# Designing a minibinder against a transcriptional regulator

Our target was a transcriptional regulator, or possibly one domain of it. The site combined a helix near the end of its chain, acidic at one end and hydrophobic at the other, with neighbouring loops.

The target sequence: MKTPRRQTLENRAARLGLRLSEAGLHVKMEAANNCEAMPRWELSDGKYQDSLCGYATLAEVSEALDHKEIMAEL

The starting binder, 87 residues long: LSLKDVFKRVFKFGQKQAKYSKGKEQAARNIKNEAADIKEKLRAKGLMPEDDKKLSNQIDKAADAAVDAILKGEKSAKDAIDKIFDA

Computed backbone of the complex, before any changes:
Amino acid sequence: MKTPRRQTLENRAARLGLRLSEAGLHVKMEAANNCEAMPRWELSDGKYQDSLCGYATLAEVSEALDHKEIMAEL
Amino acid sequence: LSLKDVFKRVFKFGQKQAKYSKGKEQAARNIKNEAADIKEKLRAKGLMPEDDKKLSNQIDKAADAAVDAILKGEKSAKDAIDKIFDA
Repeated sequence: MKTPRRQTLENRAARLGLRLSEAGLHVKMEAANNCEAMPRWELSDGKYQDSLCGYATLAEVSEALDHKEIMAEL
Repeated sequence: LSLKDVFKRVFKFGQKQAKYSKGKEQAARNIKNEAADIKEKLRAKGLMPEDDKKLSNQIDKAADAAVDAILKGEKSAKDAIDKIFDA
């Protein structure tokens, strides 16, 4: 069952053409190989793996979406 | 929103990417990609003429300063970004 906060962030991502999901195995394996922090969330463009950004918390997802919204409106 | 403010945000976002997912090398690549996107958006709006090398160079230098700060683990790129756009 999704929380209202999670669903709100999923909707914001979708408006940017992105998908918010729980971090998949590929993102977690990259984190294990390259850094010590283990992500719980990922944003993806749905088609390409141009950036495999993982996030530990929904607060960090919200900050990333704030950034992407600003960049989109330039 | 000024270009100085945009690049300070680009740097802050790159710090988070470097910390949590791909480390510094992918964060650096993303910074360069965002700088290229900024140039394309300014060209599309007619705000960066093809012969305006000063603005293009400032954007490149700001991206390079942000990348250097990320790779060195610096806490801030504010002064370097300010200097580039105030020059």

Every structure and binding outcome here came from computation, not experiment. A script chose the binder edits, and each candidate was compared with the baseline, the best design up to that point.

## 1. Gln17 to Arg

We began with the mutant Gln17 to Arg; predicted target binding was enhanced. On the binder's first helix, glutamine had rested against the target's Cys53. In a shifted pose, arginine hydrogen-bonded to the target's Ser51 and Gly54 backbone, lay against Tyr55 and formed a salt bridge with Glu60. Its long reach and many hydrogen-bond donors probably suited this loop. This became the baseline.

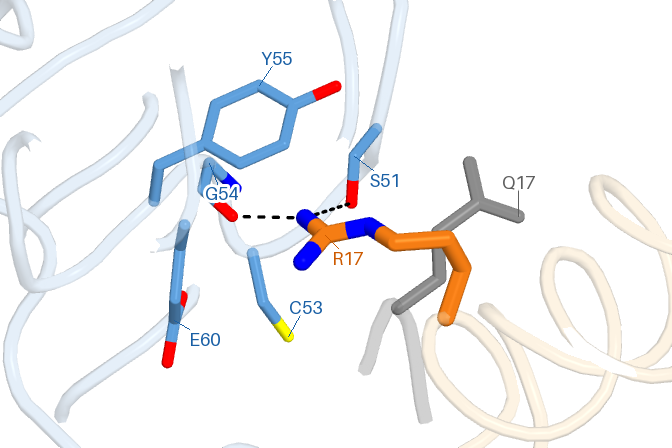
Gln17 to Arg near Ser51, Gly54, Tyr55 and Glu60, with the old side chain gray, the new one orange and target residues blue. In every panel, a dashed line is a polar contact in that particular model; a bond that most other predictions lack is treated as absent in the text.

## 2. Phe13 to Tyr

Phe13 to Tyr was worth a look, because it didn't appreciably move predicted binding. Either ring, projecting from the first helix, sat against the target's Ala64 and His67, and tyrosine also reached Glu63. Its hydroxyl gained no hydrogen bond to the target, which may explain the tie. We kept phenylalanine.

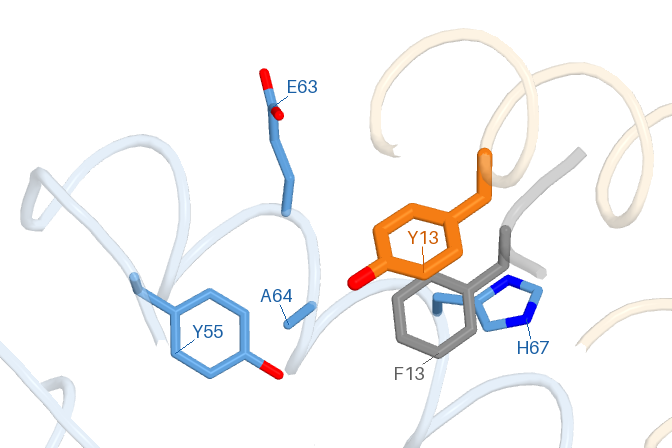
Phe13 to Tyr beside the target's Glu63, Ala64 and His67.

## 3. Tyr20 to Arg, Lys22 to Leu, Gln26 to Glu

What Tyr20 to Arg, Lys22 to Leu and Gln26 to Glu did together, basically, was boost predicted binding. In the binder's loop, position 20 moved from the target's Cys35, Glu36 and Cys53 to Glu60, while leucine settled against Cys53 where lysine had only grazed the target. On the second helix, position 26 traded the target's Gln49 and Ser51 for Leu52. The binder's Ser21 also gained hydrogen bonds to the target's Glu36 backbone and Glu60. No edit could be credited alone, and all three entered the baseline.

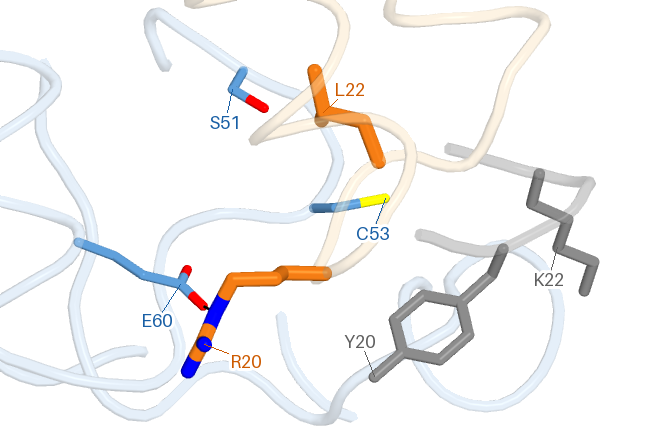
Tyr20 to Arg and Lys22 to Leu near the target's Ser51, Cys53 and Glu60, with the old binder laid onto the new pose.

## 4. Arg20 to Gln

The Arg20 to Gln variant showed far better predicted binding. Arginine had touched the target's Glu60 without forming a salt bridge. Glutamine kept that contact and hydrogen-bonded to Glu63. Next door, the binder's Ser21 exchanged its bond to Glu60 for bonds to the target's Cys53 and Gly54 backbone, so the shorter amide may have let the loop seat more closely. We carried it forward.

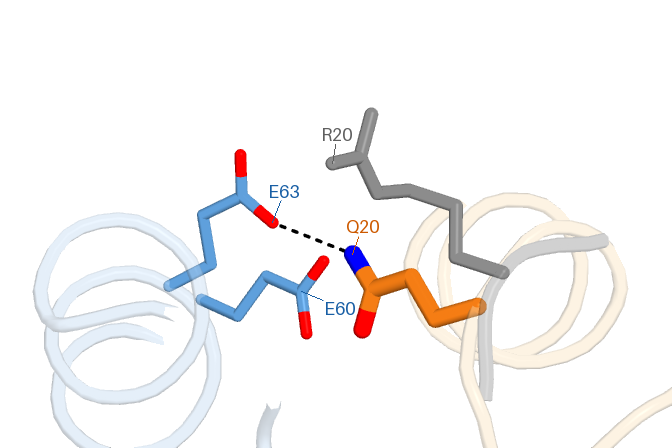
Arg20 to Gln beside the target's Glu60 and Glu63.

## 5. Arg9 to Gln, Arg17 to Lys, Glu34 to Gly

Next came the mutant Arg9 to Gln, Arg17 to Lys and Glu34 to Gly; predicted binding was greatly diminished. No reliable complex emerged. In the baseline, these helical residues had engaged the target's Ile70, its loop from Ser51 to Tyr55, and His67, respectively. This candidate couldn't tell us which change mattered.

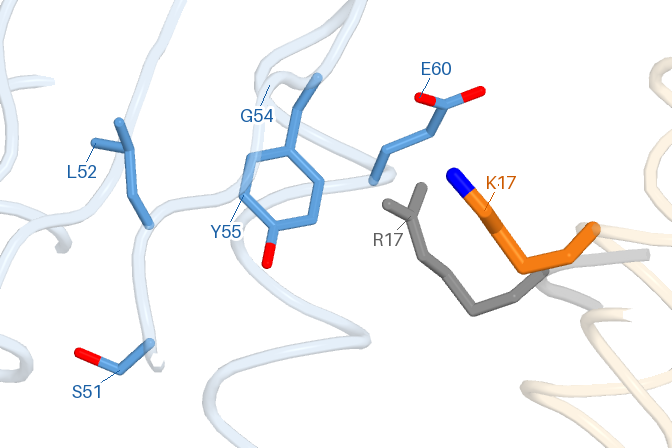
Arg17 to Lys with the target's Ser51, Leu52, Gly54, Tyr55 and Glu60.

## 6. Val10 to Ala

Val10 to Ala deserved a look, because it impaired predicted binding. Valine, on the first helix, had leaned on the target's Met71, whereas alanine merely brushed His67. A lone methyl group was probably too small to cover the methionine.

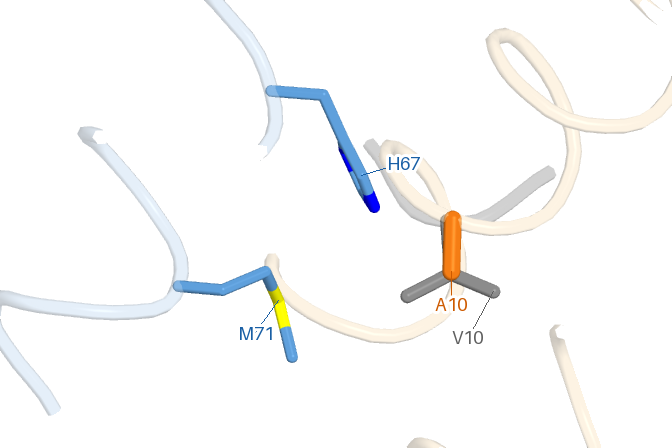
Val10 to Ala near the target's His67 and Met71.

## 7. Leu22 to Phe

What Leu22 to Phe did was sharply reduce predicted binding. Leucine had nestled against the target's Leu52 and Cys53. The ring touched Ser51 and Cys53 instead, and the binder's Ser21 lost its bond to the Cys53 backbone. Shape seemed to matter here as well as hydrophobicity.

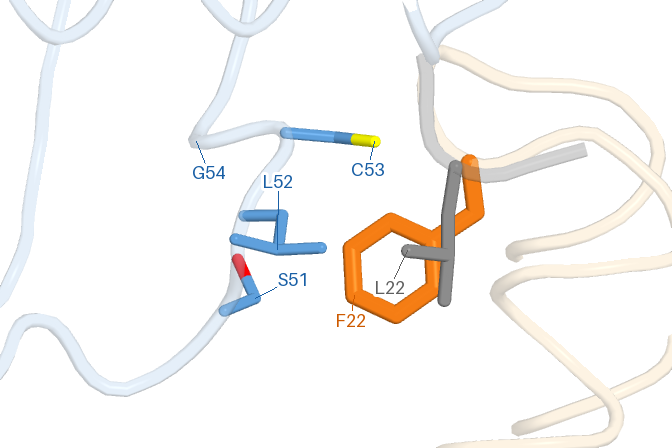
Leu22 to Phe beside the target's Ser51, Leu52 and Cys53.

## 8. Ile38 to Tyr

The Ile38 to Tyr variant showed poorer predicted binding. This second-helix position left the target's Met71 for Leu74, and the binder's Leu22 lost touch with the target's Leu52. A compact aliphatic group apparently fitted the methionine better than a large ring.

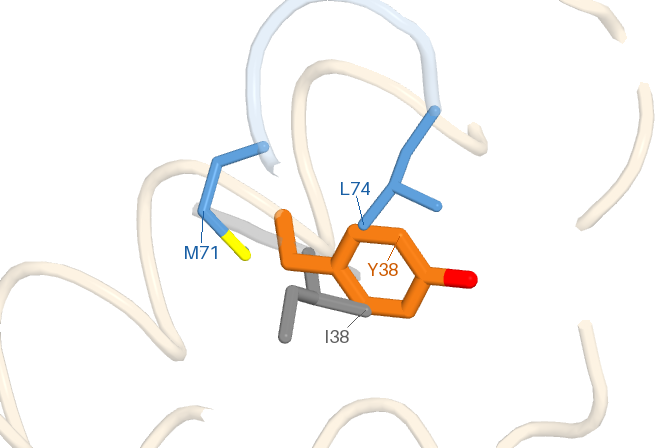
Ile38 to Tyr near the target's Met71 and Leu74.

## 9. Arg17 to Lys

We then had the single mutant Arg17 to Lys; predicted binding was greatly diminished, with no trustworthy pose. Lysine kept the charge, but its amine probably couldn't replace the broad guanidinium that bonded to the target's Ser51 and the Leu52 and Gly54 backbone. This edit alone could have accounted for the fifth candidate's result.

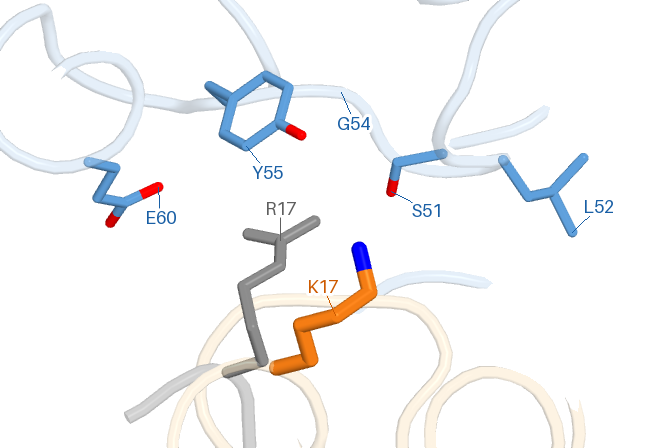
Arg17 to Lys with the target's Ser51, Leu52, Gly54 and Tyr55.

## 10. Arg9 to Phe, Phe13 to Leu, Arg17 to Leu

Arg9 to Phe, Phe13 to Leu and Arg17 to Leu were worth a look, because together they severely impaired predicted binding. The binder could not be placed with confidence. These first-helix residues had met the target's Ile70, Ala64 and His67, and the Ser51 loop. Leucine's side chain cannot hydrogen-bond, making position 17 a suspect, though not an isolated cause.

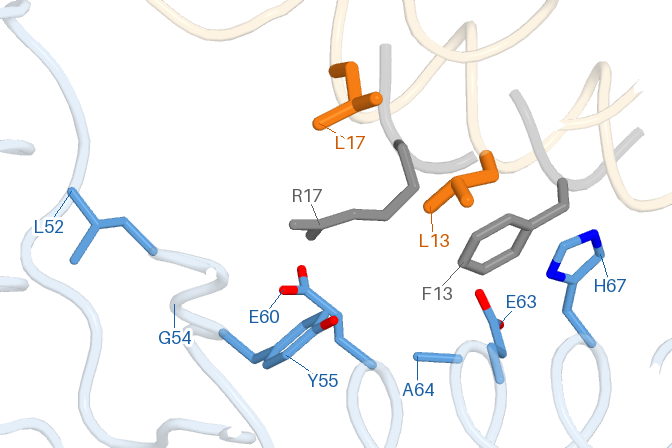
Arg17 to Leu and Phe13 to Leu with the target's Gly54, Tyr55, Ala64 and His67.

## 11. Leu22 to Tyr

What Leu22 to Tyr did, basically, was cut predicted binding steeply. Tyrosine abandoned the target's Leu52 and Cys53 for Glu36, and the binder's Ser21 lost its hold on the target's Ala37 and Cys53 backbone. As with phenylalanine, a ring appeared to unsettle the loop.

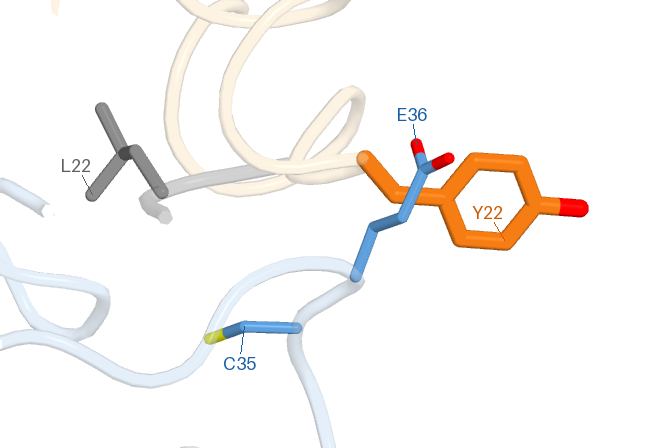
Leu22 to Tyr near the target's Cys35 and Glu36, with the old binder laid onto the new pose.

## 12. Leu22 to Lys, Lys41 to Arg, Lys45 to Arg

The variant with Leu22 to Lys, Lys41 to Arg and Lys45 to Arg showed far poorer predicted binding. Position 22 left the target's Leu52 and Cys53 for Asn34 and Cys35. On the second helix, Arg41 retained the bond to the target's Met71 backbone, but Arg45 touched Leu74 without the former hydrogen bond. The binder's Val6 also lost its hydrophobic contacts, so the cost may have been shared.

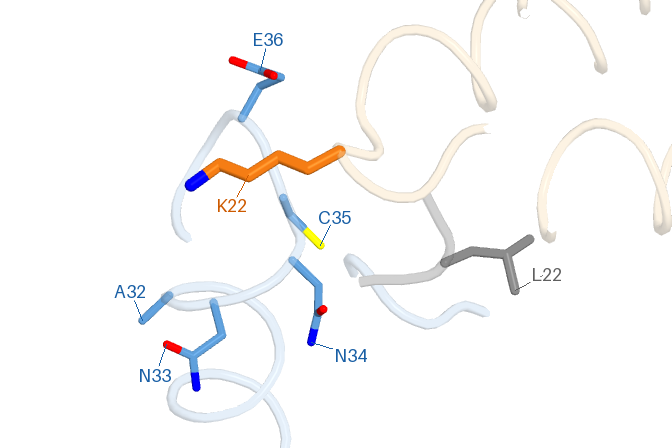
Leu22 to Lys near the target's Asn34 and Cys35, with the old binder laid onto the new pose.

## 13. Arg17 to Leu, Leu22 to Met, Lys41 to Met

This mutant combined Arg17 to Leu, Leu22 to Met and Lys41 to Met; predicted binding was much diminished. The pose moved. Leu17 only skimmed the target's Tyr55, Met22 went to Pro39 and Gly54, and Met41 made no lasting contact. Removing donors that had gripped the target's backbone plausibly contributed.

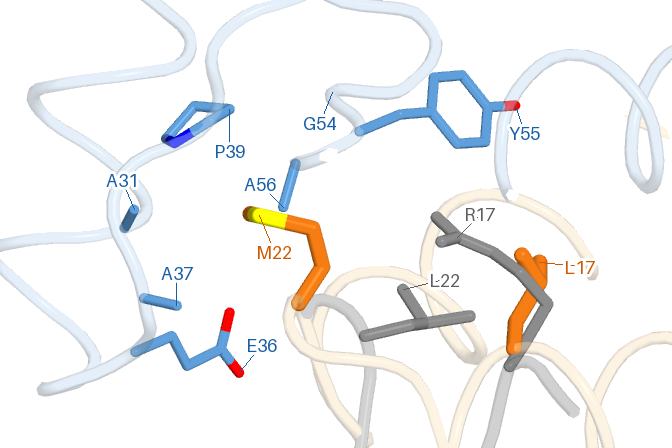
Leu22 to Met and Arg17 to Leu near the target's Pro39, Gly54 and Tyr55.

## 14. Phe13 to Leu, Leu22 to Gly, Glu74 to Lys

Phe13 to Leu, Leu22 to Gly and Glu74 to Lys merited a look, because the set badly impaired predicted binding. No dependable pose was found. The binder's Glu74, in a loop, had made no stable target contact. Losing the ring against the target's His67, or the side chain against Leu52 and Cys53, seemed a likelier cause.

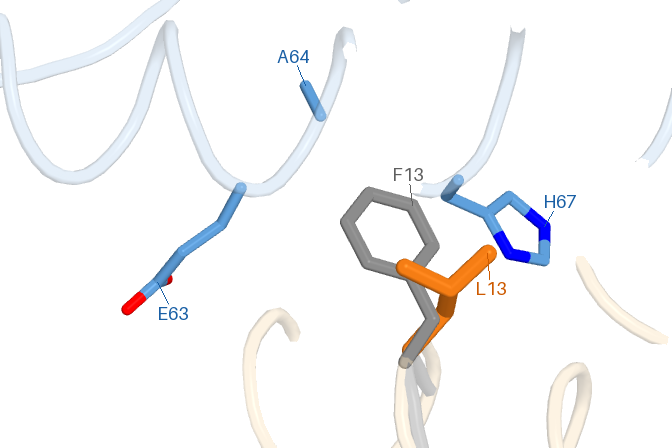
Phe13 to Leu near the target's Ala64 and His67, with the variant laid onto the baseline pose.

## 15. Arg17 to His, Gln20 to Glu, Lys45 to Tyr

What Arg17 to His, Gln20 to Glu and Lys45 to Tyr did was greatly reduce predicted binding, leaving the pose uncertain. All three original residues had hydrogen-bonded to the target. Histidine may have been too short to span its Ser51 loop, and glutamate would have brought negative charge toward its Glu60 and Glu63.

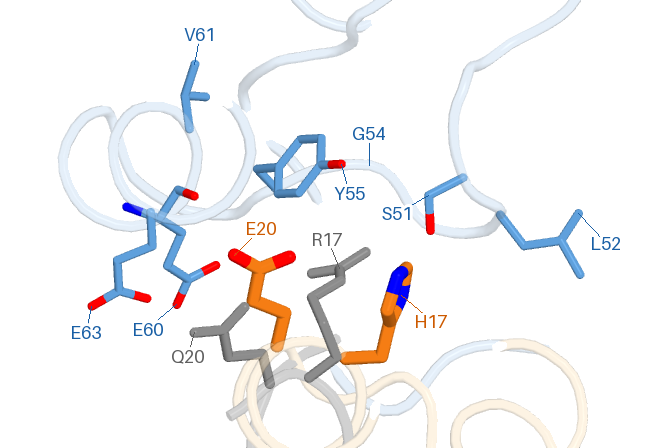
Arg17 to His and Gln20 to Glu near the target's Ser51, Tyr55, Glu60 and Glu63, with the variant laid onto the baseline pose.

## 16. Leu1 to Ile, Phe13 to Leu, Asn30 to Asp

The variant with Leu1 to Ile, Phe13 to Leu and Asn30 to Asp showed far poorer predicted binding and no convincing complex. The binder's Leu1 and Asn30 had only grazed the target's Ile70 and Ser51. That cast suspicion on losing the ring against Ala64 and His67, although Phe13 to Leu was never tried alone.

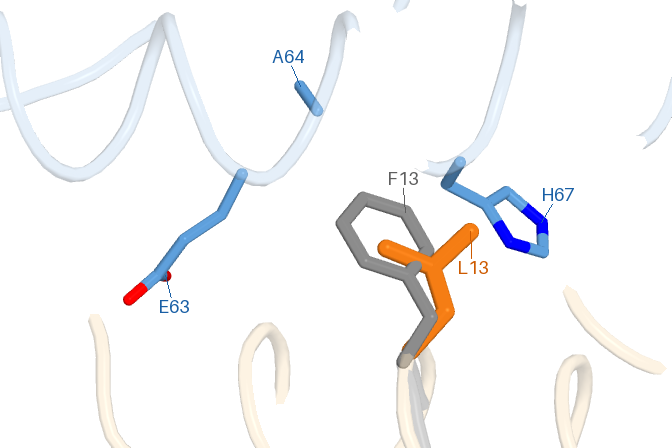
Phe13 to Leu near the target's Glu63, Ala64 and His67, with the variant laid onto the baseline pose.

## 17. Arg9 to Lys, Gln20 to Met, Lys45 to His

Here the mutant carried Arg9 to Lys, Gln20 to Met and Lys45 to His; predicted binding was greatly diminished. Lys9 still touched the target's Ile70. Met20 stayed on Glu60 but lacked the bond to Glu63, and His45 let go of Leu74. The binder's Ser21 also lost bonds to the target's backbone, suggesting that packing alone couldn't hold the loop in place.

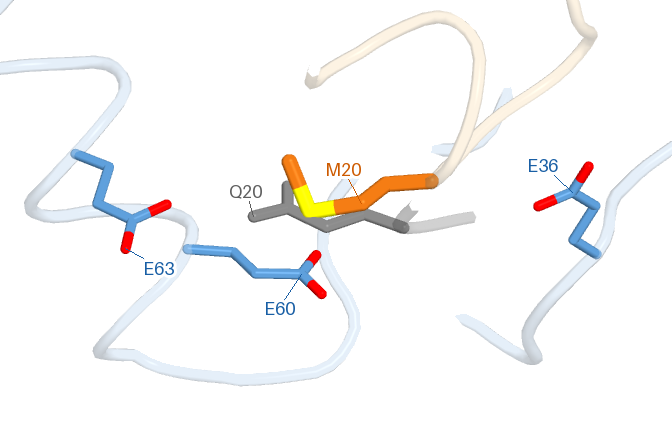
Gln20 to Met near the target's Glu36, Glu60 and Glu63.

## 18. Glu26 to Arg, Asn30 to Met, Lys41 to Asp

Glu26 to Arg, Asn30 to Met and Lys41 to Asp were worth a look, because jointly they severely impaired predicted binding. These second-helix edits gave no reliable pose. The binder's Glu26 had rested on the target's Leu52, and aspartate couldn't donate the hydrogen bond that Lys41 had made to the target's Met71 backbone. The contacts didn't single out a cause.

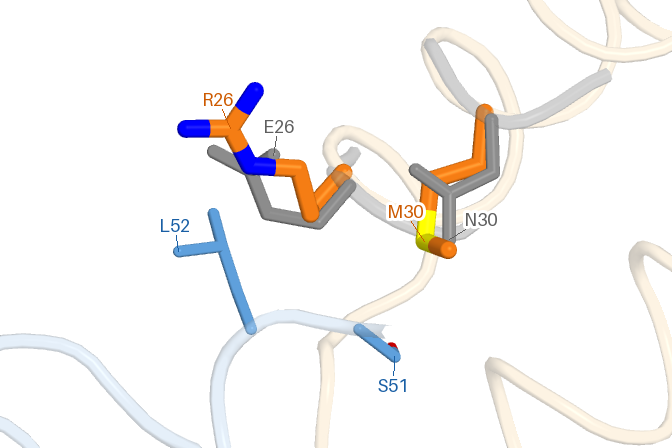
Glu26 to Arg and Asn30 to Met near the target's Ser51 and Leu52, with the variant laid onto the baseline pose.

## 19. Ser21 to Gln

What Ser21 to Gln did, basically, was reduce predicted binding by a wide margin. Glutamine kept bonds to the target's Glu36 and Cys53 backbone and reached Tyr55 and Ala56, but exchanged the Gly54 bond for one to Ala37. The binder's Leu22 also came off the target's Leu52. The contacts didn't fully explain so large a drop, though crowding between the target's loops was plausible.

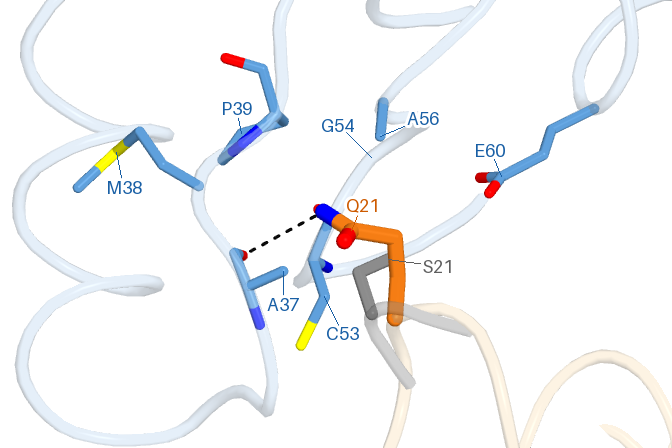
Ser21 to Gln among the target's Ala37, Cys53, Gly54 and Ala56.

## What this target wanted

The fourth candidate was the best overall, with a confidently modelled interface and far better predicted binding than the start. It carried Gln17 to Arg, Tyr20 to Gln, Lys22 to Leu and Gln26 to Glu.

The final sequence: LSLKDVFKRVFKFGQKRAKQSLGKEEAARNIKNEAADIKEKLRAKGLMPEDDKKLSNQIDKAADAAVDAILKGEKSAKDAIDKIFDA

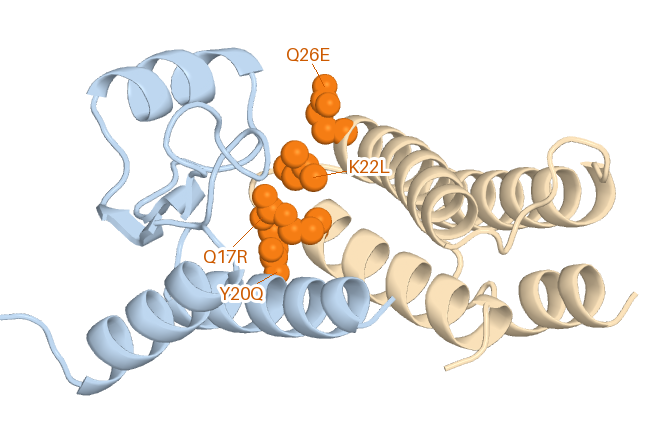
The final complex, with the target pale blue, the binder pale orange and the side chains that differ from the start as orange spheres.

Against the target's loops, the predictions favored arginine at binder position 17 for backbone hydrogen bonding, a small serine at 21, and leucine at 22 against Leu52 and Cys53. Beside the target's Glu60 and Glu63, they favored a neutral amide at 20.

Along the target's helix, they favored the branched hydrophobic Val10 and Ile38 around Met71, and either phenylalanine or tyrosine at 13 against His67. The binder's Glu34, Lys41 and Lys45 supplied further hydrogen bonds, though none was tested alone.

The predictions argued against lysine at 17, a longer side chain such as glutamine at 21, rings at 22 or 38, and shrinking position 10.